# Shaping a nanobody against an acylphosphatase

The target is an acylphosphatase from Hyphomicrobiales, a small enzyme of a family that hydrolyses acyl phosphates. The nanobody's site spans a helix, a neighbouring strand and nearby loops.

Target sequence: MAQASNAREQMILRGEFSAGSFVPWIEAYAHKLGLTGIIQKADSGRIELQLEGPPELVDAMEVGCLLGPIDIWVETIERTPDTEPPQHRV

Starting nanobody: EVQLVESGGGLVQPGGSLRLSCAASGFTFSDYWMSWVRQAPGKGLEWIGRIYTDGSTNYNPSLKSLVTISRDNSKNTLYLQMNSLRAEDTATYYCAKLKLYFRFPGYPKLDYEYWGQGTTVTVSS

Folding the sequences together gives this model.
């Protein structure tokens, strides 16, 4: 399985949205893609995710977030390789 | 120690309204997502909705027209406003501090870290 090794990445989303408008969509889309991960922070205009899964699906998640629900504007997404295991938000 | 104390339950007639409160202590309330959940007699837990740190909300679609969740961070208090109450809304209502964790693939799971003791609402003519 050539893509069996997983990427682990932090993804920071910034734009014009509320947590309530974007978080449920992110949860549903990540689930549809089969990615694992956590939401570390979600506030107005900023969401921080840790994602783990095949690199192609992490890429698909980024594309999905940019296109998102019609009432969402994502201005930037920062991706950073994450060597730490996923952690629960405190 | 984390404590969540619900209040405001009681007997209400069908079509009536009620506001429940949840007093929170032992943690930085303004930093956490919060939820309301209910349990009707003889039934499982039913999620009502959640409120994020920015004050935005999500609701169970079947209850969305009947409920409003709000928070007052200066008073460490979570609220549930219920309108147009029906007999099937009879339940014990709990507030819960969320433990933000979900797993993909598989079904995302909403984990509640701490629970209140509940307050009972009875809707009866």
């Amino acid at each position: 399985m050539a893509q069996a090794s997983n990427a682990r990445e932090q993804m920071i989303l910034r734009g014009e949205f509320s947590a309530g408008s974007f978080v449920p969509w992110i949860e549903a889309y990540a689930h549809k893609l089969g990615l694992t991960g956590i939401i570390q922070k979600a506030d107005s205009g900023r969401i921080e995710l840790q994602l783990e899964g095949p690199p192609e699906l992490v890429d698909a998640m980024e594309v999905g977030c940019l296109l998102g629900p019609i009432d969402i504007w994502v201005e930037t997404i920062e991706r950073t390789p994450d060597t730490e295991p996923p952690q629960h938000r405190v | 120690e984390v404590q969540l104390v619900e209040s405001g339950g009681g007997l209400v007639q069908p079509g009536g309204s009620l506001r429940l409160s949840c007093a929170a202590s032992g943690f930085t309330f303004s930093d956490y997502w919060m939820s309301w959940v209910r349990q009707a007699p003889g039934k499982g837990l039913e999620w009502i909705g959640r409120i994020y740190t920015d004050g935005s909300t999500n609701y169970n679609p079947s209850l969305k027209s009947l409920v409003t969740i709000s928070r007052d961070n200066s008073k460490n208090t979570l609220y549930l406003q219920m309108n147009s109450l029906r007999a099937e809304d009879t339940a014990t209502y709990y507030c819960a501090k969320l433990k933000l964790y979900f797993r993909f693939p598989g079904y995302p799971k909403l984990d509640y870290e701490y629970w209140g003791q509940g307050t009972t609402v009875t809707v009866s003519s």

Every structure and binding effect here is computed, not measured. Residues are numbered sequentially along each chain, without an antibody scheme. Each mutant is made from, and compared with, the working design, the best so far.

## 1. F104M

The binder's F104, in CDR3, rests against target A30 and T36. Is a colleague right to expect weaker binding from F104M?

Prediction: Yes, far weaker. No reliable pose emerges, suggesting that flexible methionine cannot stand in for a flat ring between helix and strand.

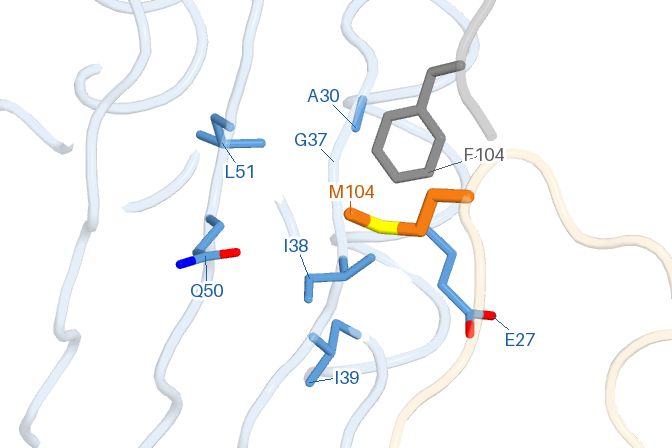
F104M near target A30, G37 and I39, with the old side chain gray, the new one orange and target residues blue. Here and below, any dashes link polar atoms that lie close in one sampled model; the discussion ignores those that don't recur across predictions.

## 2. D54I

In CDR2, D54 hydrogen-bonds to the target backbone at A19 and S44 and touches D43 and S44. Should we expect D54I to bind worse?

Prediction: Yes, much worse, with no dependable placement. Isoleucine's side chain cannot form hydrogen bonds, which probably costs an anchor.

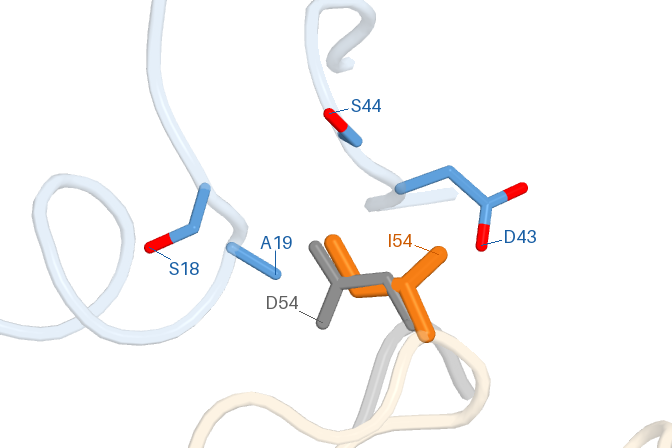
D54I beside target S18, A19, D43 and S44.

## 3. T57S, F102Y and Y107F

Binder T57 grazes target G20, F102 leans on target I39, and Y107 brushes target H31. Do T57S, F102Y and Y107F together lower predicted affinity?

Prediction: No, it is about the same, and the working design stays. Y102 adds a hydrogen bond to target E27 and a backbone bond with I39, while S57 still grazes and F107 makes no lasting contact. Extra bonds need not bring a net gain.

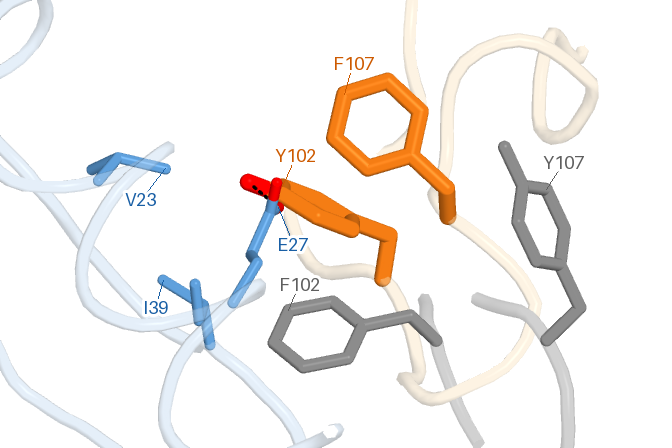
F102Y and Y107F, with target V23, E27 and I39.

## 4. S56D, F104Y and G106L

Binder S56 hydrogen-bonds to the backbone of target G20, F104 meets target A30 and T36, and G106's backbone bonds to target H31. Is it true that S56D, F104Y and G106L weaken modelled binding?

Prediction: Yes, greatly, and no convincing pose remains. New charge or bulk could be responsible, but the replacements cannot be judged separately.

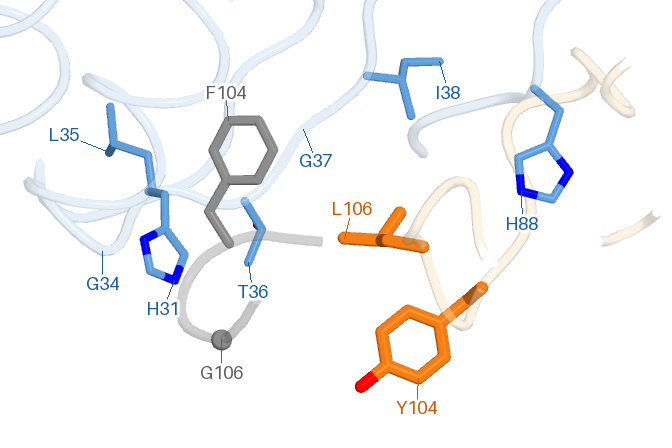
F104Y and G106L near target H31, T36 and G37.

## 5. F102H

The binder's F102 lies against I39 on the target strand. In deciding what to keep, should we expect F102H to bind worse?

Prediction: No, it should bind better, and F102H is carried forward. H102 pairs backbone to backbone with I39, while binder Y101 gains contact with target Q40 and P105 with target T36. The smaller, polar ring may let CDR3 settle along the strand.

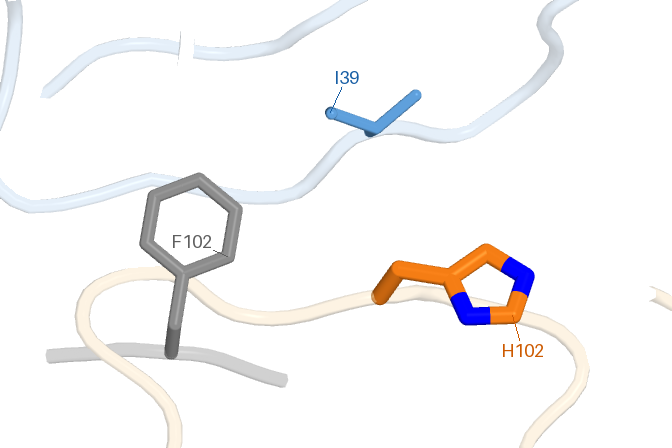
F102H beside target I39.

## 6. W33F

In CDR1, W33 covers target V23 and I39. Does W33F lose predicted affinity?

Prediction: Yes, affinity is lost. F33 touches target A42 instead, and binder N58 leaves target P24, although D54 and H102 gain contacts. The smaller ring probably cannot bridge the hydrophobic residues of helix and strand.

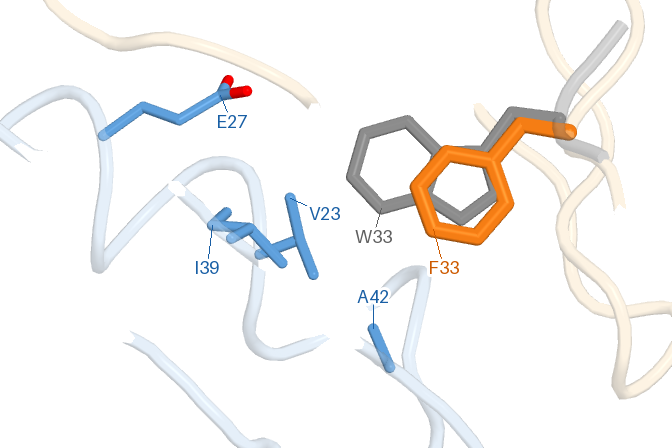
W33F among target V23, E27, I39 and A42.

## 7. F104I

Binder F104 now nestles among target A30, T36, G37, I38, I39 and L51, with a backbone bond to G37. Would you be right to expect poorer binding from F104I?

Prediction: Yes, far poorer, without a trustworthy pose. Branched isoleucine fares like methionine, so hydrophobicity alone seems insufficient.

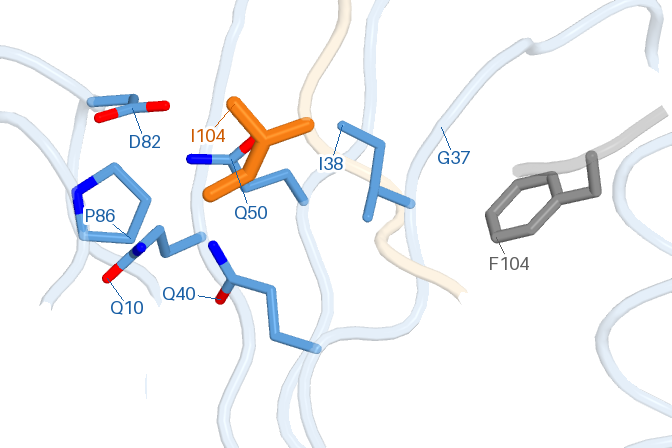
F104I with target G37, I38, Q40 and Q50.

## 8. N58S, K99Y and Y107D

Binder N58 touches target P24, while K99 and Y107 in CDR3 have no stable target partner. Should the N58S, K99Y and Y107D mutant be expected to bind worse?

Prediction: No, far better, and it becomes the working design. S58 only skims target G20 and P24, Y99 and D107 make no lasting target contact, and H102 now presses on target I39. These contacts do not explain so large a gain, and no single replacement can take the credit.

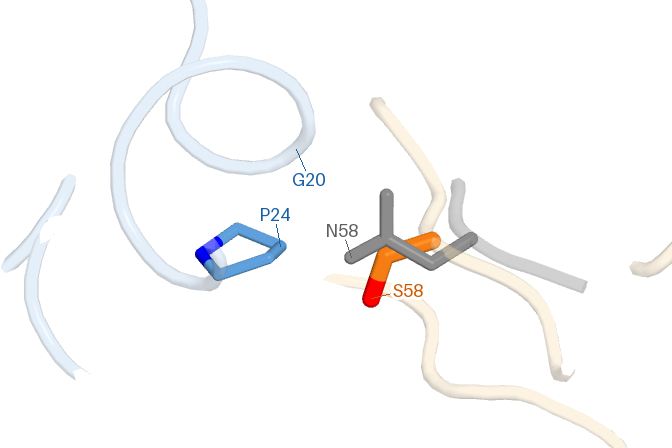
N58S near target G20 and P24.

## 9. D54I

Binder D54 still bonds to the target backbone at A19 and S44. Does D54I cost predicted affinity in this new setting?

Prediction: Yes, a great deal. The pose is again uncertain, so gains elsewhere apparently cannot replace aspartate's hydrogen bonds.

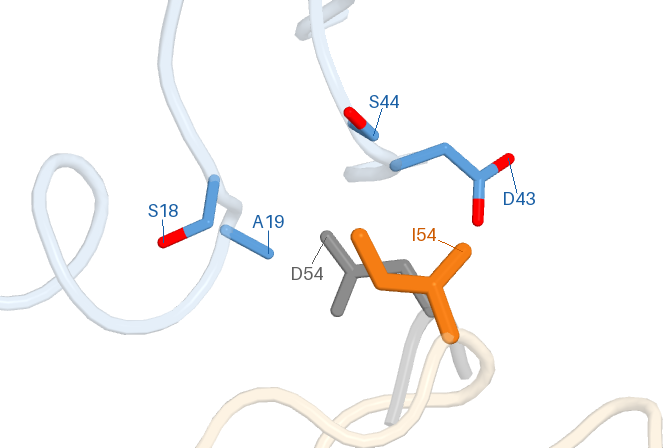
D54I with target S18, A19, D43 and S44.

## 10. F104H

Binder F104 occupies its pocket between helix and strand, now also touching target E27. Is a colleague justified in expecting F104H to bind more poorly?

Prediction: Yes, much more poorly, with no settled pose. Histidine keeps a flat ring but is probably too small and polar for this pocket.

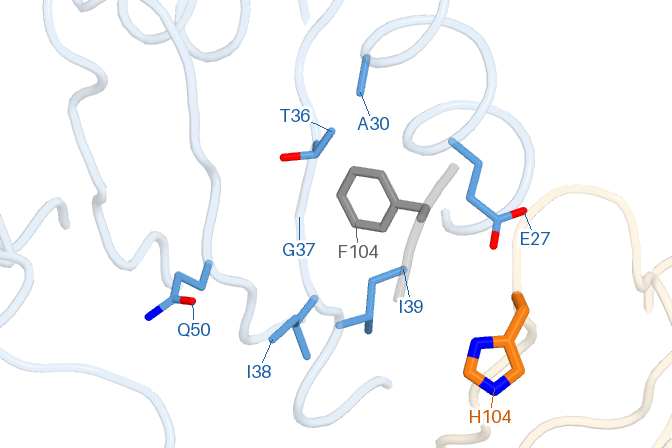
F104H near target E27, A30, T36 and I39.

## 11. D54L, S56T and Y101Q

Binder D54 and S56 hold the target backbone, and Y101 lies against target I38 and Q40. Should we expect worse binding with D54L, S56T and Y101Q?

Prediction: Yes, far worse, and the mutant cannot be placed reliably. Given D54I, losing aspartate may be enough, though the other replacements could contribute.

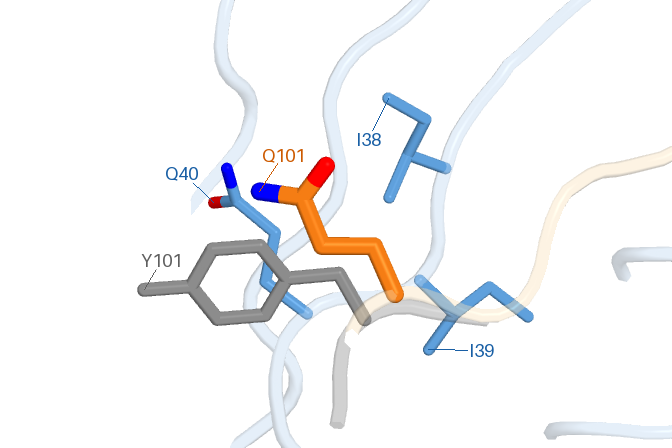
Y101Q beside target I38, I39 and Q40.

## 12. H102L

Binder H102 now hydrogen-bonds to target E27, besides touching I39 and pairing with its backbone. Does H102L lose computed affinity?

Prediction: Yes, the loss is large. Leucine keeps the I39 contacts but touches E27 without bonding, while binder W33 loses target V23 and T53 its bond to target A42. A compact polar ring seems to suit this spot better than a purely hydrophobic group.

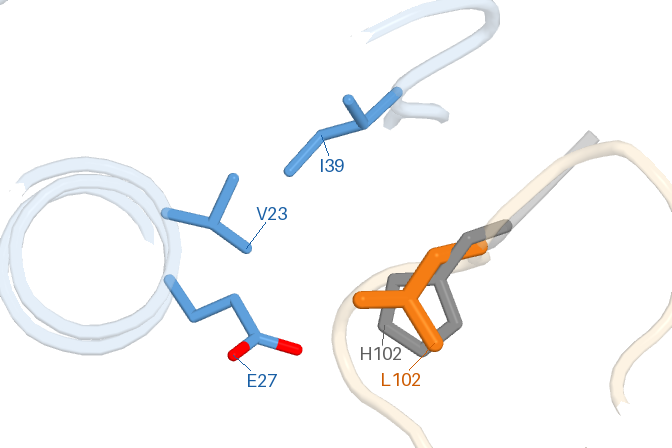
H102L with target V23, E27 and I39.

## 13. T57S

Binder T57 only brushes target G20. Is it true that T57S alone weakens predicted binding?

Prediction: No, binding is comparable, and the working design keeps threonine. Serine makes the same glancing contact, so the methyl group appears to matter little.

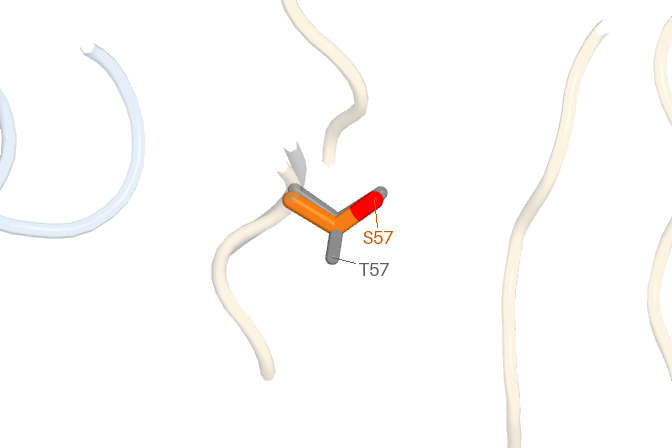
T57S, with no target residue near enough to draw.

## 14. R50G

In CDR2, R50 forms a salt bridge with E27 on the target helix. Should R50G be expected to bind worse?

Prediction: Yes, far worse, leaving no credible pose. Glycine removes E27's charge partner and may also loosen the binder's backbone.

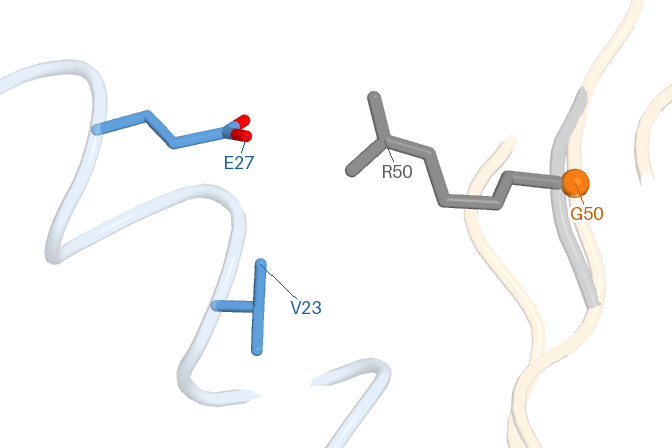
R50G near target V23 and E27.

## 15. S58N, H102L and P105G

Binder S58 skims target G20 and P24, H102 engages target E27 and I39, and P105 rests on target T36. Do S58N, H102L and P105G reduce modelled affinity?

Prediction: Yes, sharply, and the pose is unresolved. H102L was already costly alone, and trading rigid proline for glycine may further unsettle CDR3.

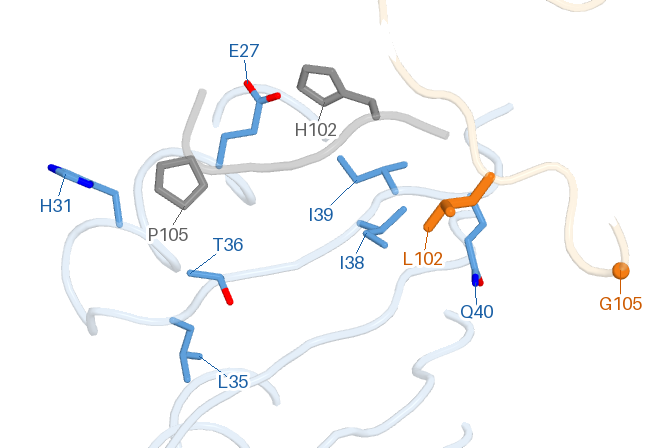
H102L and P105G with target E27, T36 and I39.

## 16. R103Y

Binder R103 lies against target I38. Is a colleague right to expect poorer binding from R103Y?

Prediction: No, it binds more strongly, and R103Y is kept. Y103 retains I38 and reaches target R89. Binder Y99 now touches target R89 and V90, and L100 pairs with V90's backbone. Removing a positive charge near R89 plausibly lets the target's tail settle against the tyrosine rings.

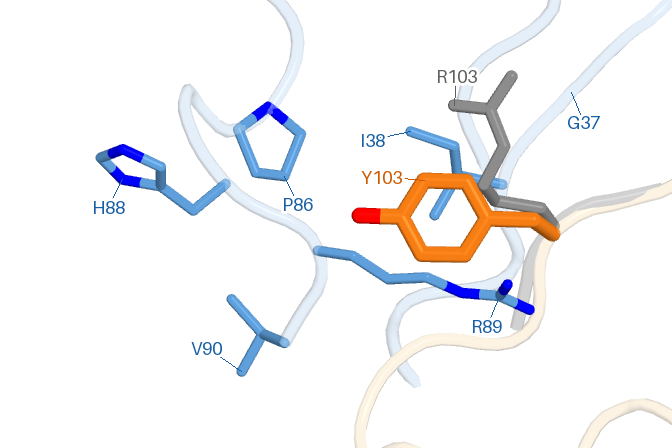
R103Y among target I38, P86, R89 and V90.

## What this target wants

The best design overall carries N58S, K99Y, F102H, R103Y and Y107D, and is predicted to bind far better than the start.

Final nanobody: EVQLVESGGGLVQPGGSLRLSCAASGFTFSDYWMSWVRQAPGKGLEWIGRIYTDGSTSYNPSLKSLVTISRDNSKNTLYLQMNSLRAEDTATYYCAKLYLYHYFPGDPKLDYEYWGQGTTVTVSS

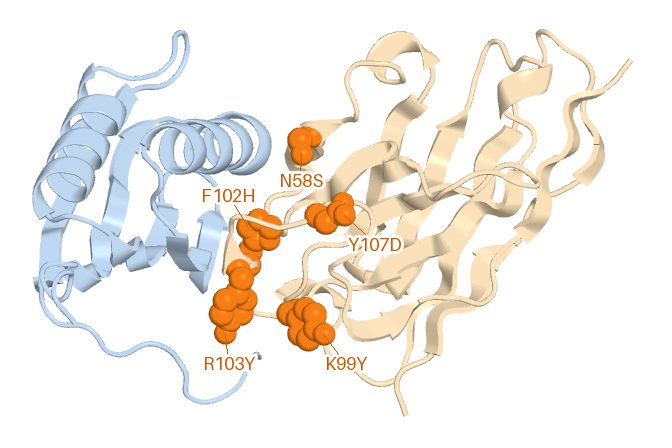
The final complex, with the target pale blue, the binder pale orange and side chains changed from the start as orange spheres.

The predictions favor a CDR3 that pairs with the target strand: phenylalanine at 104 in the pocket, histidine at 102 beside target E27 and I39, and tyrosine at 103 facing the tail, alongside binder Y99 and Y101. They favor N58S, K99Y and Y107D as a group, with individual contributions unknown.

Elsewhere in the binder, they favor a broad tryptophan at 33 over target V23 and I39, arginine at 50 opposite target E27, and aspartate at 54 bonding to the target backbone. Position 57 tolerates serine or threonine. They argue against methionine, isoleucine or histidine at 104, leucine at 102, a smaller ring at 33, a hydrophobic side chain at 54, and removing the side chain at 50.